Biochemist: How does an antibody grip an exposed strand crowded with lysines and glutamates, where opposite charges sit side by side and water competes for every polar group? That is the problem posed by this site on phage tail assembly chaperone G from Bacillaceae.

The target sequence is: MNNMKVTLEINKKEKQFIAPSIKARAFRRALELNAKLDFENLTVDDLDTLTGFVCEVYGNQFTVDDLYDGLPAAEFLPTLTDTMTAIVSGVGGAEGNEGNDQGK

The starting antibody Fv is: VH: QITLKESGPTLVKPTQTLTLTCTVSGFSLTEYGVHWIRQPPGKALEWLGVILKNGKTYYNAAFMSRLTITKDNSKNQVVLTMNNMDPVDTATYYCARTDLDIQAFAYWGQGTLVTVSS VL: DIQMTQSPSSLSASVGDRVTITCKASQDINNELAWYQQKPGKAPKLLIYDASSRYTGVPDRFSGSGYGTDFTFTISSLQPEDIATYFCQQYYDANWTFGQGTKLEIK

Predicted structure:
Amino acid sequence: MNNMKVTLEINKKEKQFIAPSIKARAFRRALELNAKLDFENLTVDDLDTLTGFVCEVYGNQFTVDDLYDGLPAAEFLPTLTDTMTAIVSGVGGAEGNEGNDQGK
Amino acid sequence: QITLKESGPTLVKPTQTLTLTCTVSGFSLTEYGVHWIRQPPGKALEWLGVILKNGKTYYNAAFMSRLTITKDNSKNQVVLTMNNMDPVDTATYYCARTDLDIQAFAYWGQGTLVTVSS
Amino acid sequence: DIQMTQSPSSLSASVGDRVTITCKASQDINNELAWYQQKPGKAPKLLIYDASSRYTGVPDRFSGSGYGTDFTFTISSLQPEDIATYFCQQYYDANWTFGQGTKLEIK
Repeated sequence: MNNMKVTLEINKKEKQFIAPSIKARAFRRALELNAKLDFENLTVDDLDTLTGFVCEVYGNQFTVDDLYDGLPAAEFLPTLTDTMTAIVSGVGGAEGNEGNDQGK
Repeated sequence: QITLKESGPTLVKPTQTLTLTCTVSGFSLTEYGVHWIRQPPGKALEWLGVILKNGKTYYNAAFMSRLTITKDNSKNQVVLTMNNMDPVDTATYYCARTDLDIQAFAYWGQGTLVTVSS
Repeated sequence: DIQMTQSPSSLSASVGDRVTITCKASQDINNELAWYQQKPGKAPKLLIYDASSRYTGVPDRFSGSGYGTDFTFTISSLQPEDIATYFCQQYYDANWTFGQGTKLEIK
């Protein structure tokens, strides 16, 4: 696991959150959403779904509202998609990097 | 090693503008906000304001009409400007930073005493 | 603004004594309170965050407790190097505010 992180503005400060270990259920869900969503034509419901998934990946340490309110508009979608990409590409420790760290 | 260091004049006359610079090392201003906090002699610390990593600023309402915080990320500098100084503004001025997981002020500069007097 | 009322304003104690300082918030701040040590001519040093968590490198004799409005800071066995002013700070809501401090002296 590469300790995925997100930093939000909460109460006029930066606060960082670290995702817990990624389980296979989250990996499967990330693949499903990546195939299902049209990222060039996201609806509000699609955005809420993606945002809710990211909150769950972070163990619900913050709410959907915290995520919407705590990121600049320009960083919002990249933050969500970078999270999905990290899970799908195996950066969460399951897919591609485990041998490189020698079991730290 | 994370450090913050305040620099600027130690003596300012009433009505003049104070400019203080906080030079940081060991971290990037693109990743952490920097706060300004002052302490009048023998009195409690007072939070003045913050500039966040994205450049957004927040100010204590008591000072916001006279206070500006700016930064230059490439120079590792955060600048406090305070207009219309008065003897009651005599204080030690600190810059400070939180950790991202710890919301208290874990890192402080050494402080600089600014005296406002004729 | 949330007012932080600290007591006592000064305190004298002997080496080895248990020292207790209190801090009261004017409204509920959950556990979002820190304790700092400040020695003369020096910047504050963070000791306790989130009311009861000891910051890295802080000796075990320093502890904190409380939730809501009433908070306590304790030095279990006072040492000579603990001469300082101690103060609390809330970070529940901006503007963040500090207690007036407790000056600790050794008899």

Structural biologist: Every structure and every effect on binding we discuss is a computational prediction, with no measurement behind it. H: and L: mark the antibody's heavy and light chains, and unprefixed residues belong to the target. Numbering runs sequentially along each chain, without an antibody numbering scheme. Each candidate is made from, and compared with, the best design so far, which we call the template.

Biochemist: L:W96, in CDR-L3, rests against K12 and K13. What is the predicted consequence of L:W96→Y for target engagement?

Structural biologist: Probably weaker engagement. This candidate has no reliable bound model, so contacts cannot explain the result.

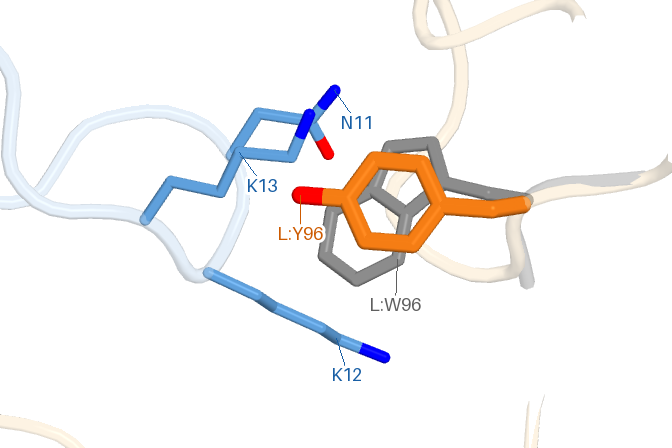
L:W96→Y is overlaid on the template's pose near N11, K12 and K13, with the old side chain gray, the new one orange and target residues blue. Only one of the repeated predictions is pictured each time, with dashes for its possible hydrogen bonds; the description keeps to bonds found in a majority of the models.

Biochemist: H:L52, in CDR-H2, lies against E9, K12 and E14. What does H:L52→N do to the strength of the complex?

Structural biologist: It is predicted to weaken it greatly. The binding geometry is uncertain, but lysine and glutamate have hydrocarbon stems beneath their charged tips, and a small polar amide may cover those poorly.

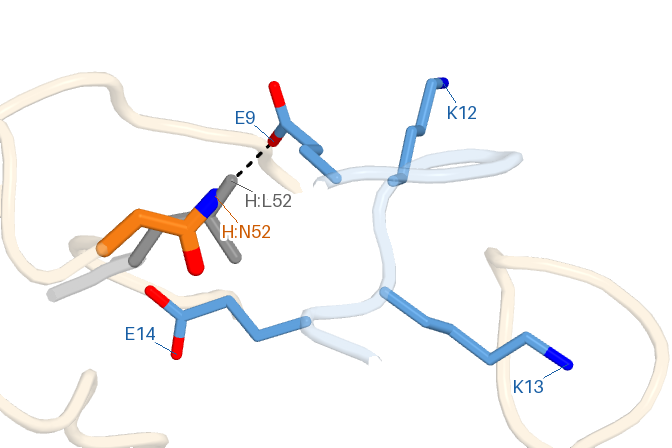
H:L52→N is shown with E9, K12, K13 and E14.

Biochemist: H:L100, in CDR-H3, contacts E14 and Q16 and shares a backbone-to-backbone hydrogen bond with Q16. L:D93, in CDR-L3, only grazes N11. Would swapping the template for the candidate with H:L100→E and L:D93→I improve our hit?

Structural biologist: No, the prediction is a large setback. No dependable pose emerges. A new carboxylate beside E14 could be repelled, although the effects of the two mutations cannot be separated.

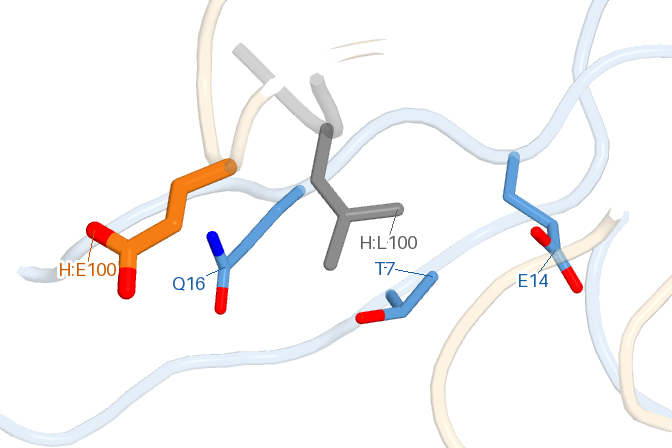
H:L100→E is shown with T7, E14 and Q16.

Biochemist: H:Y32, in CDR-H1, brushes E14, while L:A94, in CDR-L3, sits against K12. Do H:Y32→K and L:A94→T make this a weaker binder?

Structural biologist: Yes, it is expected to be weaker. Its placement on the target is unresolved. Branched threonine might crowd K12, or losing the aromatic ring might unsettle CDR-H1.

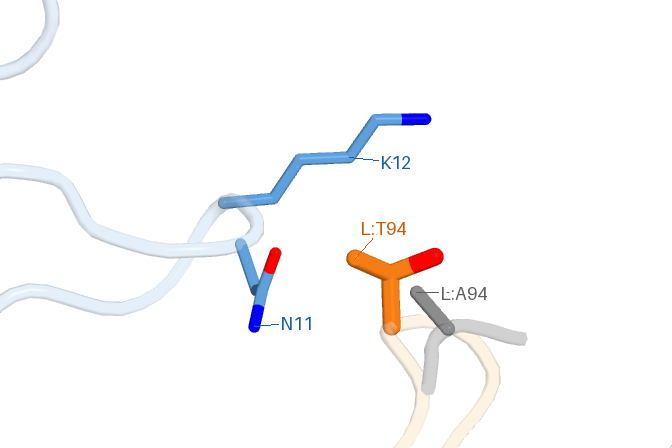
L:A94→T is shown with N11 and K12.

Biochemist: In CDR-H2, H:K53 leans on E14 and hydrogen-bonds to it through its own backbone, while H:N54 has no lasting target contact. Could you check whether H:K53→R with H:N54→T gives the target a stronger partner?

Structural biologist: Yes, a far stronger predicted partner, and it becomes the template. H:R53 keeps the E14 contacts, hydrogen-bonds to the backbone of T7 and forms a salt bridge with E75, on a helix. H:T54 meets P72, in a loop. Elsewhere, L:E32 gains a salt bridge with K13, and H:L52 loses touch with K12. Arginine's broad guanidinium group can donate hydrogen bonds in several directions, which may let it link strand and helix, but this gain belongs to the pair of mutations.

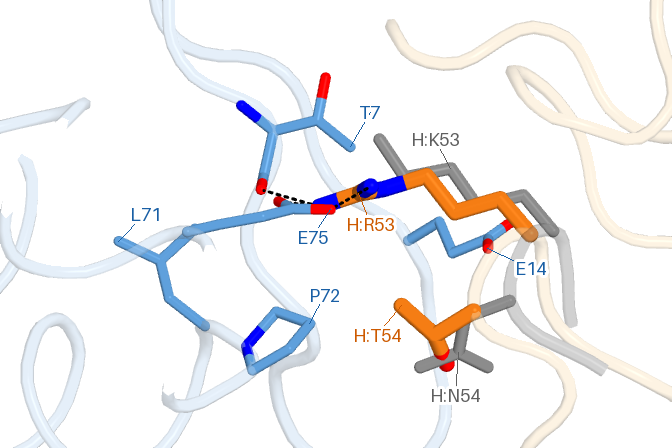
H:K53→R and H:N54→T are shown with T7, E14, L71, P72 and E75.

Biochemist: H:R53 now engages T7, E14 and E75, and the backbone of L:Y92, in CDR-L3, hydrogen-bonds to N11. Is a candidate with H:R53→H and L:Y92→Q expected to keep, gain or lose binding?

Structural biologist: It is likely to lose binding. H:H53 touches T7 and hydrogen-bonds to E14, but the E75 salt bridge and the bond to the T7 backbone disappear. L:Q92 only skims N11 and K13, and H:L100 loses its backbone pairing with Q16. Histidine's shorter, mostly neutral side chain may be part of the cost.

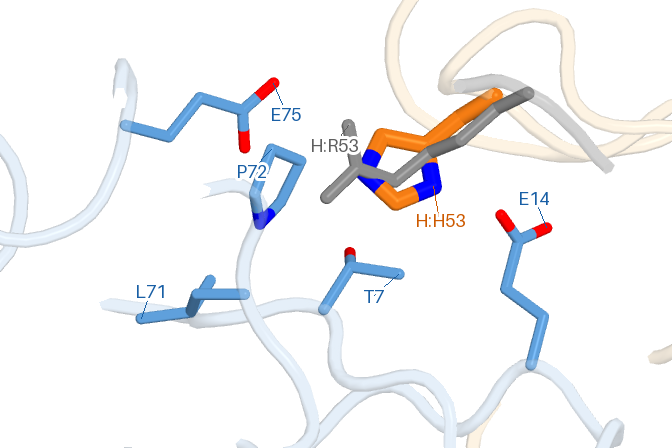
H:R53→H is shown with T7, E14, L71, P72 and E75.

Biochemist: H:T54 rests on P72. What consequence do you predict for engagement from H:T54→V?

Structural biologist: Probably weaker engagement. Valine still rests on P72, so the contacts leave this unexplained. The residues have nearly the same shape, which suggests that threonine's hydroxyl matters, perhaps for solvation or loop conformation.

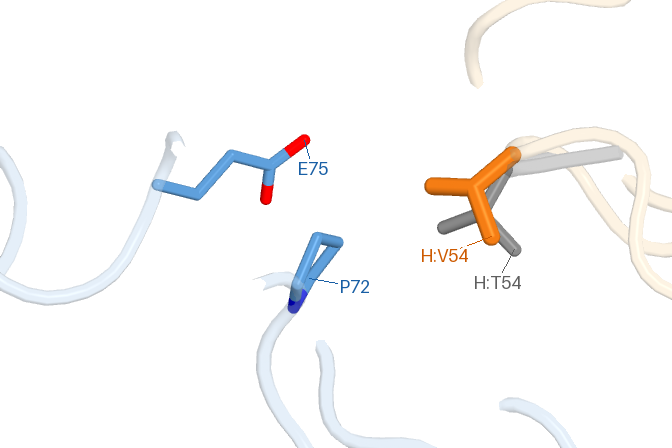
H:T54→V is shown with P72 and E75.

Biochemist: L:Y91, in CDR-L3, hydrogen-bonds to K13 through its own backbone. What does L:Y91→G do to the strength of the complex?

Structural biologist: It strengthens the modelled complex, and the mutation joins the template. The bond to K13 survives, since it needs no side chain on the antibody. H:Y32 now touches and hydrogen-bonds to Q16, H:L100 shifts its packing from E14 and Q16 to I18, and L:Y92 loses its bond to N11. Removing the ring may give the loops room or flexibility to settle differently.

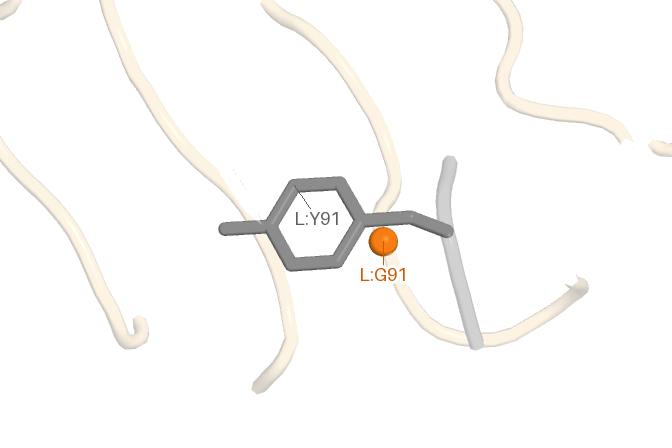
L:Y91→G is shown with no target residue close enough to be drawn.

Biochemist: In this template, H:R53 lies against T7 and E14, hydrogen-bonds to both and pairs with E75. Would switching to the H:R53→N candidate improve our hit?

Structural biologist: No, it is a predicted setback. H:N53 retains contact with T7 and its own backbone bond to E14, but loses the salt bridge and the bond to T7. Both it and H:L52 stop packing against E14, while the backbone of H:E31 gains a bond to T7. As a lone mutation, this suggests that arginine's reach and charge matter.

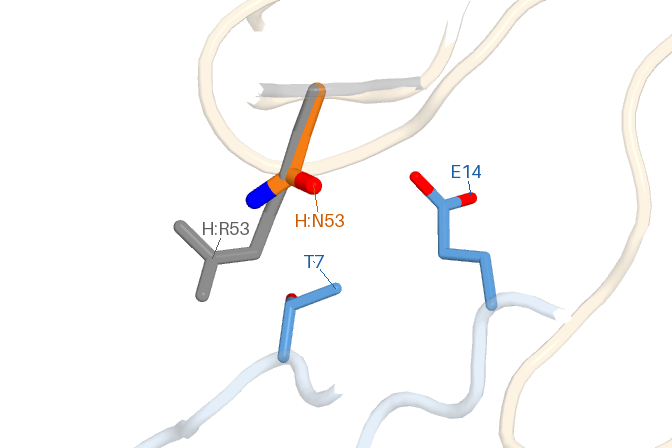
H:R53→N is shown near T7 and E14, with the template overlaid on the candidate's pose.

Biochemist: H:R53 still holds T7, E14 and E75, and the backbone of L:Y92 now bonds to K13. Do H:R53→L and L:Y92→D make a weaker binder?

Structural biologist: Yes, far weaker in the prediction. H:L53 lies against T7 and E14, and both mutated positions keep the bonds made by their own backbones. Leucine's side chain cannot bond to T7 or pair with E75, a plausible cost, though exchanging the light-chain ring for a charge may also contribute.

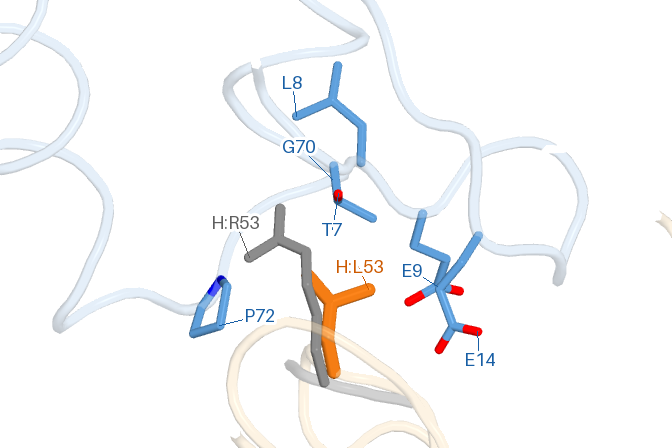
H:R53→L is shown near T7, E9, E14 and P72, with the template overlaid on the candidate's pose.

Biochemist: H:Y58, in CDR-H2, hydrogen-bonds to E9 and lies across E9 and K12. Does H:Y58→W, together with H:R53→L at the T7, E14 and E75 contact, give the target a stronger partner?

Structural biologist: No, a much weaker one is predicted. There is no trustworthy pose to inspect. The arginine's charge is again missing, and tryptophan is bulkier than tyrosine and lacks its hydroxyl, but neither mutation can be singled out.

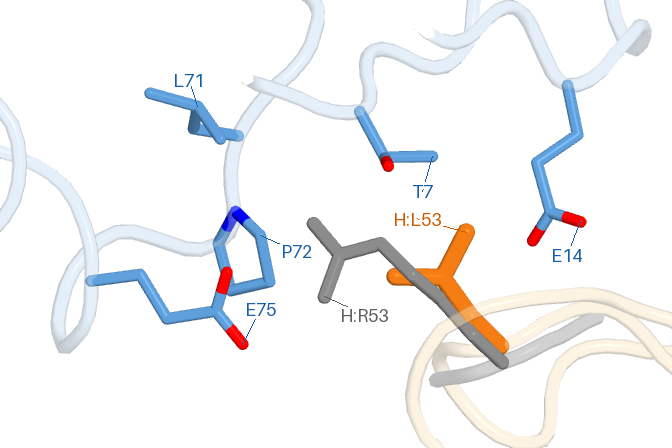
H:R53→L is overlaid on the template's pose near T7, E14, L71, P72 and E75.

Biochemist: H:L52 contacts E9 and E14, and L:W96 contacts K13. Should a candidate with H:L52→Y and L:W96→K keep, gain or lose binding?

Structural biologist: It is expected to keep about the same binding, so the template stays. H:Y52 lies along K12, K13 and E14 and hydrogen-bonds to the backbones of K12 and E14. L:K96 hardly reaches K13, and a salt bridge between H:K56 and E9 is lost. The tyrosine's gains may offset those losses.

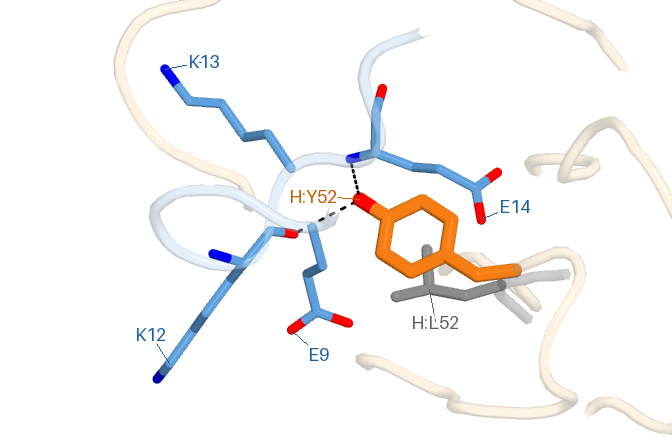
H:L52→Y is shown with E9, K12, K13 and E14.

Biochemist: H:D101, in CDR-H3, touches K15 and F17 and pairs backbones with Q16, while L:W96 rests on K13. How should H:D101→I with L:W96→Y affect engagement?

Structural biologist: Stronger engagement is predicted, and both mutations enter the template. H:I101 settles against Q16 and I18, and L:Y96 keeps the K13 contact. H:L100 packs against E14 and Q16 again and L:A94 reaches K13, while H:Y32 leaves Q16 and H:R53 stops packing against T7. A hydrophobic side chain plausibly suits I18 better than a carboxylate does. L:W96→Y alone fares worse in the starting design, but that background differs, so isoleucine cannot take sole credit.

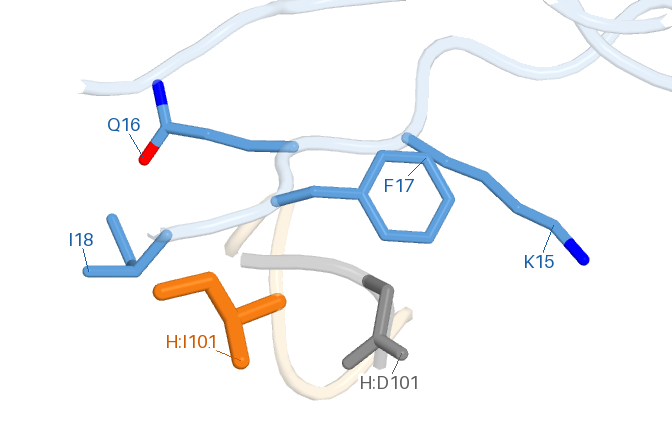
H:D101→I is shown with K15, Q16, F17 and I18.

Biochemist: The backbone of H:G33, in CDR-H1, hydrogen-bonds to E14. What does H:G33→K do to the strength of the complex?

Structural biologist: It weakens the modelled complex greatly. H:K33 loses that bond and makes only glancing contact with K13 and E14, and H:Q103 comes away from K15. Salt bridges appear from H:R53 to E14 and from H:K56 to E9, apparently without compensating. A side chain here probably prevents the backbone's close approach.

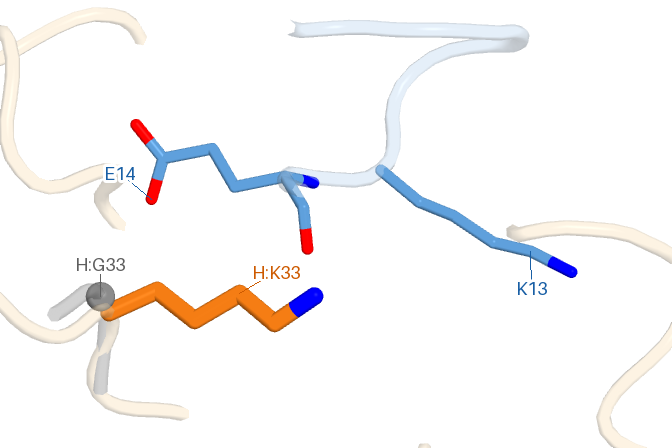
H:G33→K is shown with K13 and E14.

Biochemist: With H:G33 bonded to E14 and H:I101 against Q16 and I18, would adopting H:G33→I and H:I101→V improve our hit?

Structural biologist: No, a large setback is predicted. The bound arrangement is uncertain. Crowding at H:33 would fit the lysine result, although the shorter valine might also give up some packing.

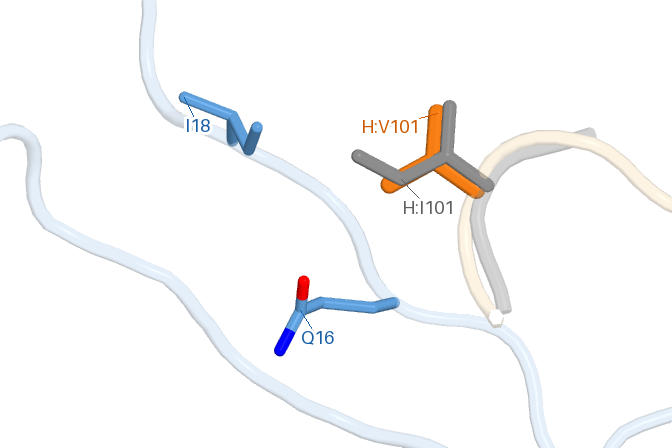
H:I101→V is shown with Q16 and I18.

Biochemist: Which design ranks best overall?

Structural biologist: The template carrying H:K53→R, H:N54→T, H:D101→I, L:Y91→G and L:W96→Y. Its predicted binding is far better than that of the starting design, and its interface is modelled with confidence.

Its sequence is: VH: QITLKESGPTLVKPTQTLTLTCTVSGFSLTEYGVHWIRQPPGKALEWLGVILRTGKTYYNAAFMSRLTITKDNSKNQVVLTMNNMDPVDTATYYCARTDLIIQAFAYWGQGTLVTVSS VL: DIQMTQSPSSLSASVGDRVTITCKASQDINNELAWYQQKPGKAPKLLIYDASSRYTGVPDRFSGSGYGTDFTFTISSLQPEDIATYFCQQGYDANYTFGQGTKLEIK

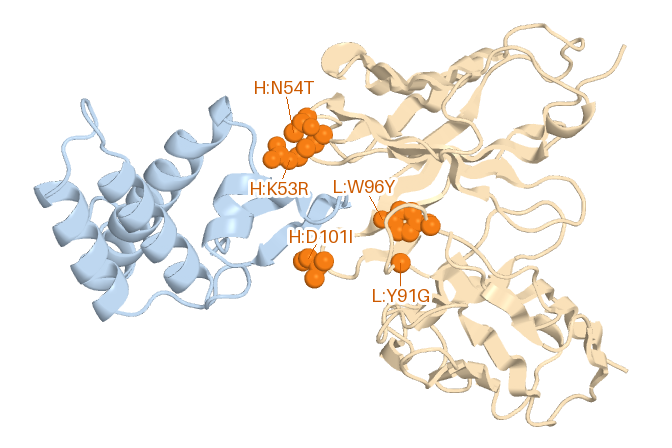
The whole final complex is shown with the target pale blue, the binder pale orange and the side chains that differ from the start as orange spheres.

Biochemist: What does this target want from a binder, then?

Structural biologist: The predictions favor close hydrogen bonding along the strand from K13 to Q16, much of it involving backbone. H:G33 bonds to E14, H:Q103 reaches the E14 backbone, H:L100 pairs with Q16, and the backbones of L:G91 and L:Y92 hold K13, with acidic L:E32 supplying a countercharge. Glycine is preferred to the alternatives seen at H:33 and L:91.

Around that core, they favor arginine at H:53 to span T7 and E75, and threonine over valine at H:54 beside P72. Nonpolar or aromatic surfaces cover the target's side chains: H:L52 and H:Y58 around E9, H:L100 and H:I101 along E14, Q16 and I18, and small L:A94 with aromatic L:Y96 around K12 and K13. The preferred ring at L:96 may depend on the rest of the design.

They argue against bulk at H:33, asparagine at H:52 and shorter, uncharged residues at H:53. Glutamate at H:100 is also suspect, though that evidence comes only from a paired mutation. On this charged surface, extra salt bridges appear worthwhile only when the close backbone fit is preserved.